# Side-chain changes in an antibody Fv against a TetR-family regulator

The target is a TetR-family bacterial regulatory protein from Erwiniaceae.

Target sequence: MKIPDQPAATEKPKGRPRSFDRDKALLKALDLFWRKGFEPASVAELCAAMEINPPSLYSAFGNKAKLFLEAVNYYETKYWKATWLRLDETQDIGEAIEGFFSEAADILLSPSAPCGCMVVLAAINVSAESTDVVRAVSVLRQEGKDLFEKRLVRAVQEKQLPADTNTVALATVLNTLLEGMSIEAKDGATLQSLKLIGQHATRLLHPLTIRN

Starting Fv, numbered sequentially along each chain: VH: QVQLTESGPGLVAPSQSLSITCTVSGFFSIFTGFHWVRQPPGKGLEWLVVIDDDDDKYYNSALKSRLSISKDNSKSQVFLKMNSLQTDDTAMYYCARSITYMYWGQGTTLTVSS VL: DIELTQSPATLSVTPGDSVSLSCRASQSVSFELHWYQQKSHESPRLLIKYTTVLQSGIPSRFSGSGSGTDFTLSINSVETEDFGMYFCQQGYSKPLTFGGGTKLEIK

Predicted starting complex, target first:
């Protein structure tokens, strides 16, 4: 992974003063993208929030799209990586799914950040002309489905789920729930109501009874 | 969809070095590894090297002394360097993106010849 | 390193035949065995991931089975576009490794 060029927050200036703190600027950009979305956030607004001028933005980050994608990488690493790893590490599939969604509820309602998932909310209305962002968001959303799918295939192989489980469809349903929780969080859902989604998500693991 | 495009020199003399760039149309996610794999004409696939999501690097042990891999997240690029080329290094060189399975680029041909 | 041995090396068949291609691992790779098709002058294309899961857009005549060390790719009623090379790849342990391939060719 994947923010290898981002200096740690504890990094000291090395041999010369910096005109601005790149890490703090990135966090300001992340907050603006999270609140306004990718397209509505202008370069001028980003520069104001980051407390830098446009030449500094282009020199340090490349362009608005690259800045956004670096912010997305920071967001995914800080808020979600550990939760996705625990989905893989937890042995019991019921516990893995319930735990994942319980942690997702905590992340989506974190008091230190805007409600909802930055990726879901900030990238929902990206124009087709922003091709790098469109492709990157599509990759991220597909990766969530792939991670659920891998976990479900393992559960089938370990006989925790029936051999005929449609793992692709179930992974898509779980990913849809996760994305929908961002909208619920933004609309003022309580932590308890979001955690109920996790409890009920485990019921999706049970096959429908086929009557003969 | 994710697209990977390799670019390299095409033809190189023996004993020189190879530098190939993979440009990724998507984005370097927190779970993505990038691999280089080669395929000599009419032969199978030979895995060369990976750089994973934690920037750890793993090499084909037979080729390790001649290989290096790096990436530039800001340019969405992955780089392969290979030293001391010989004629049996002639192959199609692919970059591939993985989480656990691979999505492949189109490949770029390297011919090592006088 | 985990070695993957594919057999047979070449399989000559008539369109309409059903075939099975074998991949054997030198040690367990659990369920993390993937299959790729490579047609002449093309890059490999993912067919099956995680032993059994058909990739989107791949015809249902392809299927995968197995676990641990023994894996099979099956093609029910081979079609003319199916001829080419087939590779297995394990994703369980680094370094990731490939089988030597099976060439599926017209009889």
């Amino acid at each position: 992974m994947k923010i290898p060029d981002q200096p740690a927050a504890t990094e000291k200036p090395k041999g010369r003063p910096r005109s601005f703190d790149r890490d703090k600027a990135l966090l300001k950009a992340l907050d603006l993208f999270w609140r306004k979305g990718f397209e509505p956030a202008s370069v001028a607004e980003l520069c104001a929030a980051m407390e830098i001028n446009p030449p500094s933005l282009y020199s340090a980050f490349g362009n608005k799209a690259k800045l956004f994608l670096e912010a997305v990488n920071y967001y995914e690493t800080k808020y979600w990586k550990a939760t996705w790893l625990r989905l893989d590490e937890t042995q019991d599939i019921g516990e893995a799914i319930e735990g994942f969604f319980s942690e997702a509820a905590d992340i989506l309602l974190s008091p230190s950040a805007p409600c909802g998932c930055m990726v879901v909310l900030a990238a929902i209305n990206v124009s087709a002309e922003s091709t790098d962002v469109v492709r990157a968001v599509s990759v991220l959303r597909q990766e969530g489905k792939d991670l659920f799918e891998k976990r479900l295939v393992r559960a089938v192989q370990e006989k925790q789920l029936p051999a005929d489980t449609n793992t692709v469809a179930l992974a898509t349903v779980l990913n849809t729930l996760l994305e929908g929780m961002s909208i619920e969080a933004k609309d003022g859902a309580t932590l308890q109501s979001l955690k109920l989604i996790g409890q009920h998500a485990t019921r999706l693991l049970h096959p429908l009874t086929i009557r003969n | 969809q994710v697209q990977l495009t390799e670019s390299g020199p095409g033809l190189v003399a023996p004993s020189q070095s190879l530098s190939i760039t993979c440009t990724v149309s998507g984005f370097f996610s927190i779970f993505t590894g990038f691999h280089w794999v080669r395929q000599p004409p009419g032969k199978g696939l030979e895995w060369l090297v990976v750089i994973d999501d934690d920037d750890d690097k793993y090499y084909n042990s037979a080729l390790k002394s001649r290989l290096s891999i790096s990436k530039d997240n800001s340019k969405s690029q992955v780089f392969l360097k290979m030293n001391s080329l010989q004629t049996d290094d002639t192959a199609m060189y692919y970059c591939a993106r993985s989480i656990t399975y691979m999505y492949w680029g189109q490949g770029t041909t390297l011919t090592v010849s006088s | 390193d985990i070695e993957l041995t594919q057999s047979p090396a070449t399989l000559s068949v008539t369109p309409g035949d059903s075939v099975s291609l074998s991949c054997r691992a030198s040690q367990s790779v659990s369920f993390e065995l993937h299959w790729y098709q490579q047609k002449s002058h093309e890059s490999p294309r993912l067919l099956i991931k995680y032993t059994t899961v058909l990739q989107s857009g791949i015809p249902s005549r392809f299927s995968g089975s197995g676990s641990g060390t023994d894996f099979t790719l099956s093609i029910n009623s081979v079609e003319t576009e199916d001829f080419g090379m087939y590779f297995c790849q394990q994703g369980y342990s680094k370094p990731l490794t490939f089988g030597g391939g099976t060439k599926l060719e017209i009889k």

All structures and effects described here are computed predictions, and none rests on a binding measurement.

## VH F31→R

Changing VH F31→R in CDR-H1 is expected to help. The phenylalanine lies against target K81, W84 and L147. Arginine keeps the L147 contact and forms salt bridges with target E76 and E143, while VH V2 loses target V139 and VH D53 loses its bridge to target K81. A long, positive side chain that reaches both glutamates probably suits this spot better than a ring does. This variant becomes the baseline.

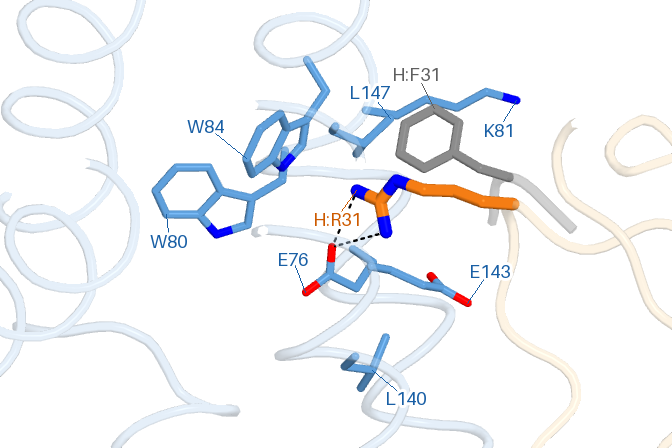
VH F31→R, with the old side chain gray, the new one orange and target residues blue, including E76, K81, W84, E143 and L147. Here and below, any dashes link polar atoms that lie close in one sampled model; only those that persist from model to model count as bonds in the text.

## VH G26→T

VH G26→T, also in CDR-H1, is expected to help. Glycine has no lasting contact with the target, whereas threonine rests against target R135 and V139. The likely benefit is that a small, branched side chain covers helix surface that glycine cannot reach. The change joins VH R31 in the baseline.

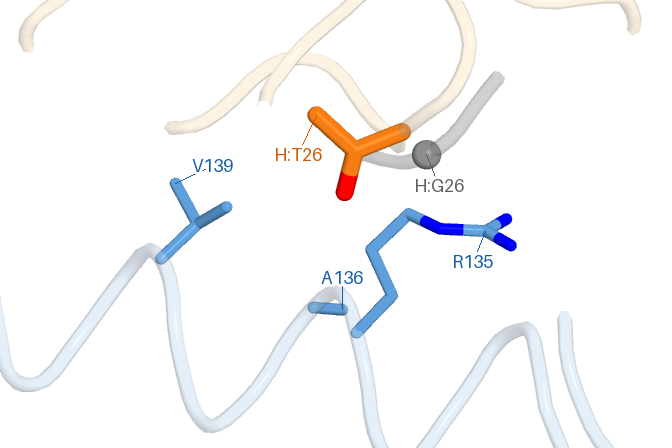
VH G26→T beside target R135, A136 and V139.

## VH F27→L

With VH F27→L, the change is expected to hurt. This CDR-H1 ring spans target L69, N73, A136 and L140. Leucine keeps only L69 of these and picks up target K66, and neighbouring VH T26 loses target V139.

New contacts from VH I30 to target T77 and VL K49 to target D146 do not compensate. Leucine is hydrophobic too, so the ring's size and shape seem to matter. The baseline keeps F27.

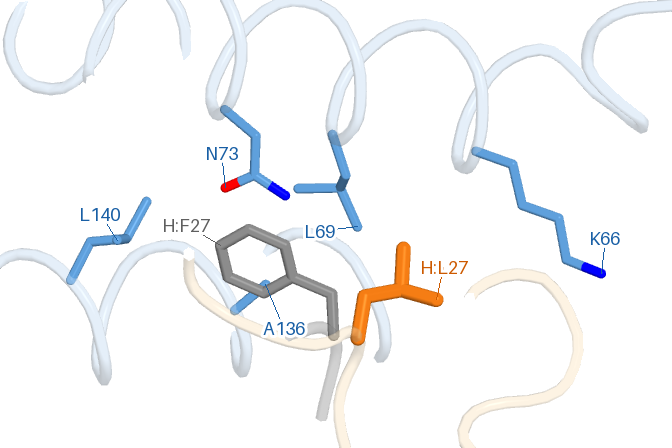
VH F27→L among target K66, L69, N73, A136 and L140.

## VH G33→L and VL K94→Y

Together, VH G33→L in CDR-H1 and VL K94→Y in CDR-L3 are expected to help. Neither position holds a steady target contact before or after, and the only difference in contacts is that VH R31 loses target L147.

The contacts therefore do not explain the gain. Better packing within the Fv is one possibility, but neither change is tested alone, so neither can take the credit. Both enter the baseline.

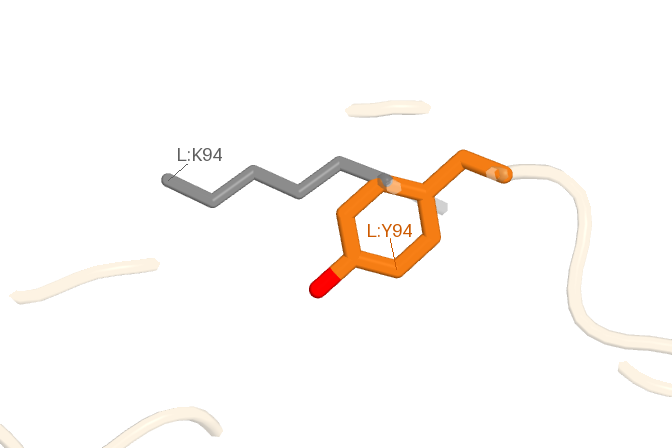
VL K94→Y, with no target residue near enough to be drawn.

## VH T32→V

Little difference is expected from VH T32→V. In the baseline this CDR-H1 threonine only grazes target E143, and valine makes no consistent contact. Valine has nearly the same shape without the hydroxyl, which suggests that the hydroxyl contributes little at this stage. T32 stays.

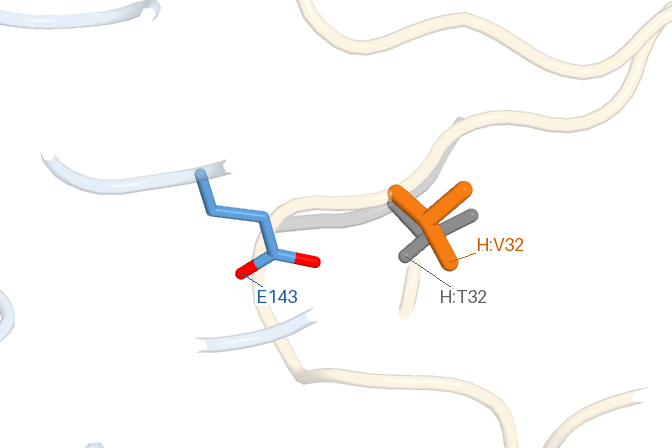
VH T32→V near target E143.

## VL F31→D

Putting VL F31→D into CDR-L1 is expected to hurt. The phenylalanine covers target K150, V153, R154 and Q157 along a helix, and aspartate reaches only Q157. VH K64 gains contacts with Q6 and the backbone of P7 near the target's N-terminus, but these do not offset the loss.

An acid might look attractive beside lysine and arginine, yet no salt bridge forms. Those side chains have long nonpolar stems, which probably make a good seat for a ring together with the valine. The baseline retains VL F31.

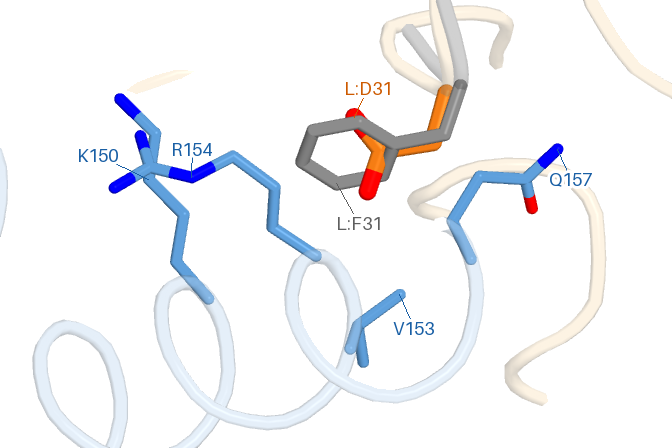
VL F31→D facing target K150, V153, R154 and Q157.

## VH T26→G and VH T100→P

The combination of VH T26→G and VH T100→P is expected to hurt badly. Returning to glycine removes the contacts with target R135 and V139. In CDR-H3, T100 sits against target D146, L147 and K150, while proline only brushes K150.

Backbone hydrogen bonds from VH S25 to target R135 and VH S74 to target K66 also disappear, as does the contact between VL V53 and target V153. VH F27 and I30 pick up some contacts in return.

Since threonine at VH 26 was predicted to help on its own, its removal probably accounts for some of the damage. Proline may also distort CDR-H3, but its share cannot be separated out. Both threonines stay.

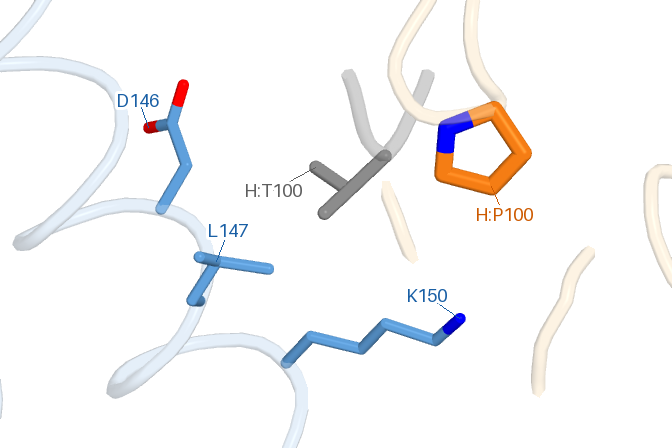
VH T100→P next to target D146, L147 and K150.

## VL Y50→F

VL Y50→F is expected to be roughly neutral. This CDR-L2 tyrosine leans on target K150 and V153, and phenylalanine keeps only K150. Neither the hydroxyl nor the V153 contact from this position appears essential. The baseline is unchanged.

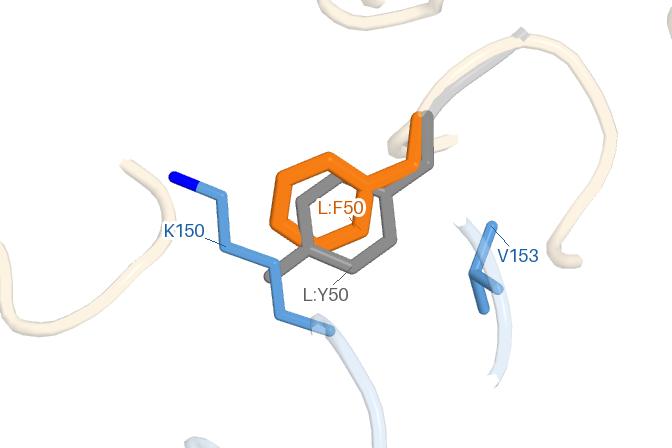
VL Y50→F alongside target K150 and V153.

## VH Y101→F and VL V53→F

Pairing VH Y101→F in CDR-H3 with VL V53→F in CDR-L2 is expected to hurt. The first change gives up a marginal contact with target D146. The second trades target V153 for N166 and V168, and the Fv shifts on the target.

In the new position, VH S25 loses its hydrogen bond to target R135, and VH T26 moves from target R135 and V139 to A136. VH I30 gains target W80, and VH R31 hydrogen-bonds to the backbone of target L140. The bulkier residue at VL 53 could be driving the shift, though this variant cannot establish that. Neither change is kept.

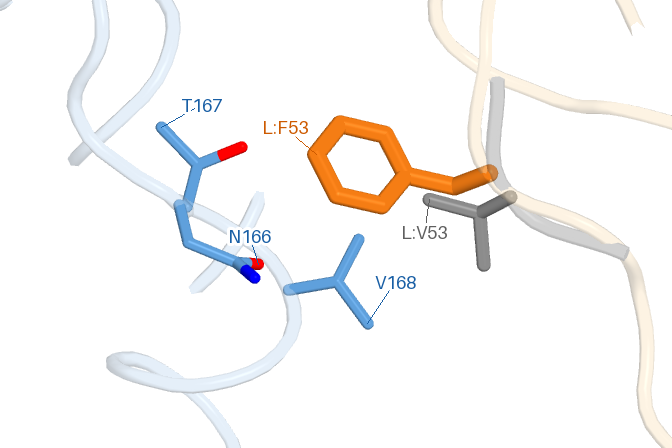
VL V53→F near target N166, T167 and V168, with the old binder overlaid on the new pose.

## VH F28→R

The single change VH F28→R is expected to hurt a great deal. Both residues hydrogen-bond to target N73 through the backbone, so the direct contact does not explain the result.

The losses are elsewhere in and beside CDR-H1: VH S25 with target R135, VH T26 with target V139 and VH I30 with target K81. VH F27 gains target N73. A plausible reading is that the F28 ring supports the loop's shape in a way that a flexible, charged side chain cannot. F28 remains in the baseline.

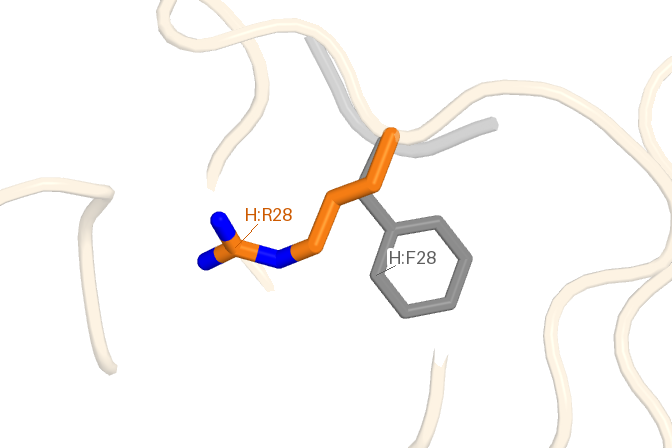
VH F28→R, where no target residue is close enough to appear.

## VH I99→M

For VH I99→M in CDR-H3, no real change is expected. Methionine keeps isoleucine's contact with target E143 and extends to L147. VH R31 also regains target L147, but VH D54 loses its salt bridge to target K81. The gains and the loss may cancel, or all may be minor. I99 is retained.

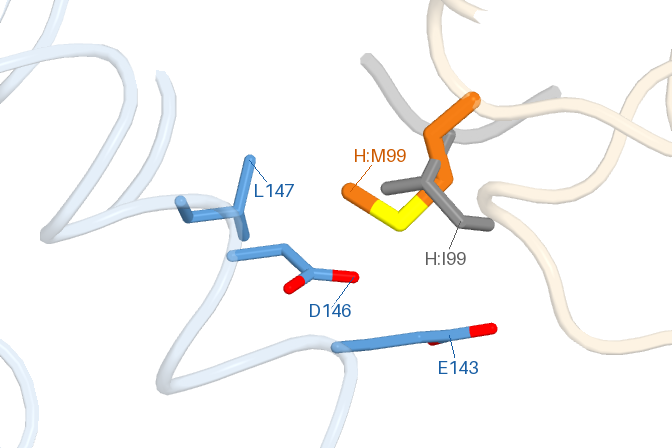
VH I99→M close to target E143, D146 and L147.

## VH D54→N

VH D54→N in CDR-H2 is expected neither to help nor to hurt appreciably. The aspartate's salt bridge with target K81 gives way to faint contacts with target Q6, A8 and K81. The bridge seems dispensable, perhaps because exposed charges are well solvated anyway and VH D53 is next door. The baseline keeps D54.

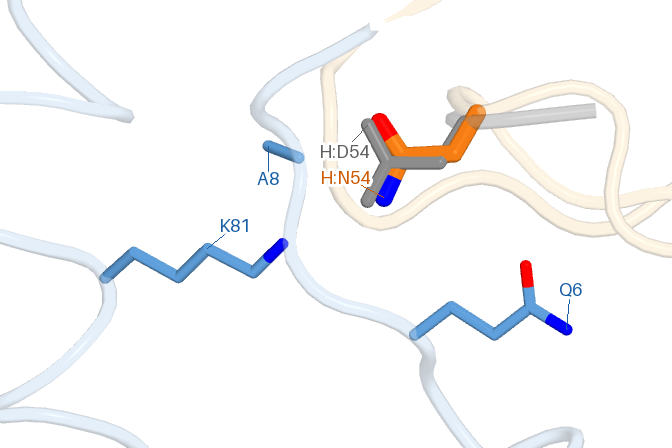
VH D54→N with target Q6, A8 and K81.

## VH F27→E and VH R31→H

Made together, VH F27→E and VH R31→H are expected to hurt severely. Glutamate keeps target L69 and forms a salt bridge with target K66, but gives up A136 and L140. Histidine lies against target W84, E143 and L147, much as the original phenylalanine occupied the W84 and L147 surface, and the bridges to target E76 and E143 are gone.

VH I30 trades target N73 for T77, and new hydrogen bonds from VH T32 to target E143 and VH K64 to the backbone of target P7 do not rescue the variant. Earlier variants favor a ring at VH 27 and arginine at VH 31, so both changes may contribute, in unknown proportions. Neither is carried forward.

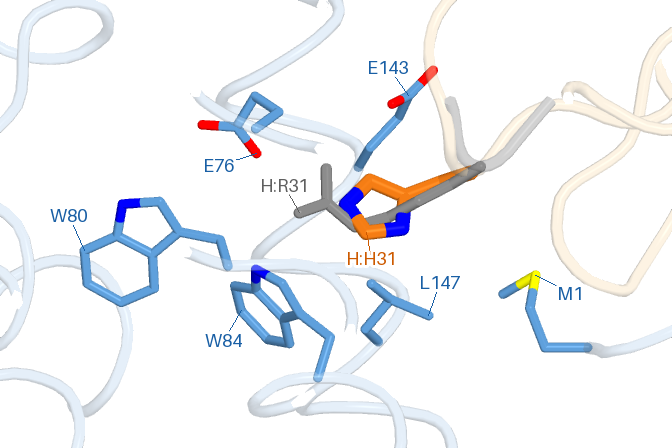
VH R31→H among target residues including E76, W80, W84, E143 and L147.

## VL Y50→N

Changing VL Y50→N is expected to leave things about level. Asparagine only skims target K150 and V153. VL E32 gains packing against target K150, while VL V53 loses target V153. Taken with the phenylalanine variant, this suggests that even the ring is optional here. Y50 stays.

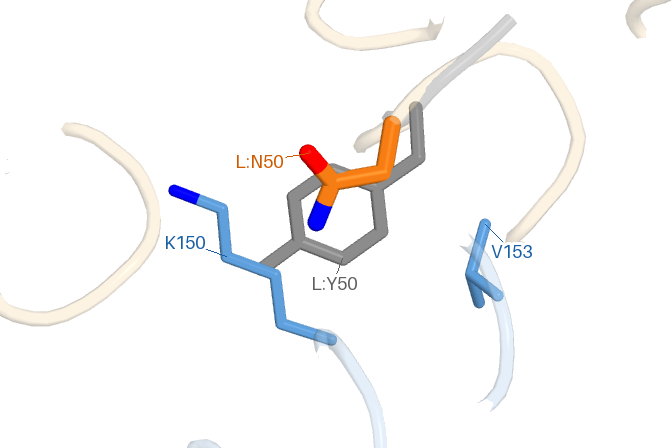
VL Y50→N beside target K150 and V153.

## The resulting design

The best design carries VH G26→T, VH F31→R, VH G33→L and VL K94→Y. It is predicted to be far better than the starting Fv, and its interface is modelled with confidence.

Final sequence: VH: QVQLTESGPGLVAPSQSLSITCTVSTFFSIRTLFHWVRQPPGKGLEWLVVIDDDDDKYYNSALKSRLSISKDNSKSQVFLKMNSLQTDDTAMYYCARSITYMYWGQGTTLTVSS VL: DIELTQSPATLSVTPGDSVSLSCRASQSVSFELHWYQQKSHESPRLLIKYTTVLQSGIPSRFSGSGSGTDFTLSINSVETEDFGMYFCQQGYSYPLTFGGGTKLEIK

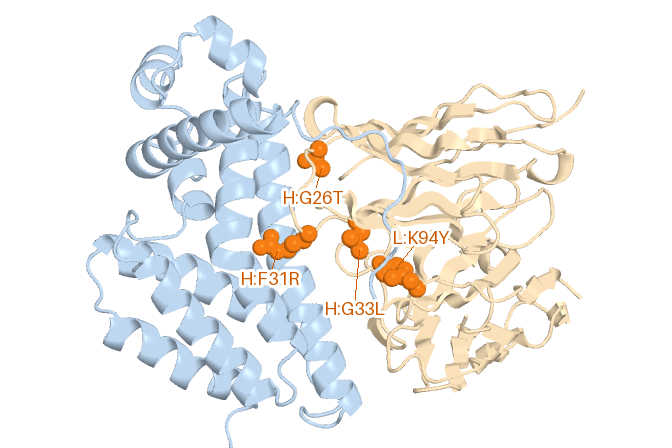
The whole final complex, with the target pale blue, the binder pale orange and the side chains that differ from the start as orange spheres.

## What the predictions favor against this target

CDR-H1 carries much of the modelled interface. The predictions favor threonine over glycine at VH 26 against target R135 and V139, a large ring at VH 27 against target L69, A136 and L140, and arginine at VH 31 between target E76 and E143. They also favor keeping VH F28, possibly for the loop's shape. VH L33 and VL Y94 are favored as a pair, without direct target contact.

On the light chain, the preference is for a ring at VL 31 across target K150, V153, R154 and Q157. VH T100, against target D146, L147 and K150, and VL V53, against target V153, are safest left alone, although the evidence for each comes only from paired changes. VH 32, 54 and 99 and VL 50 tolerate the substitutions tried, with no expected gain.

The main things to avoid are shrinking the interface rings, replacing them with acids just because a target lysine or arginine is nearby, and assuming that a residue is free to change because only its backbone touches the target.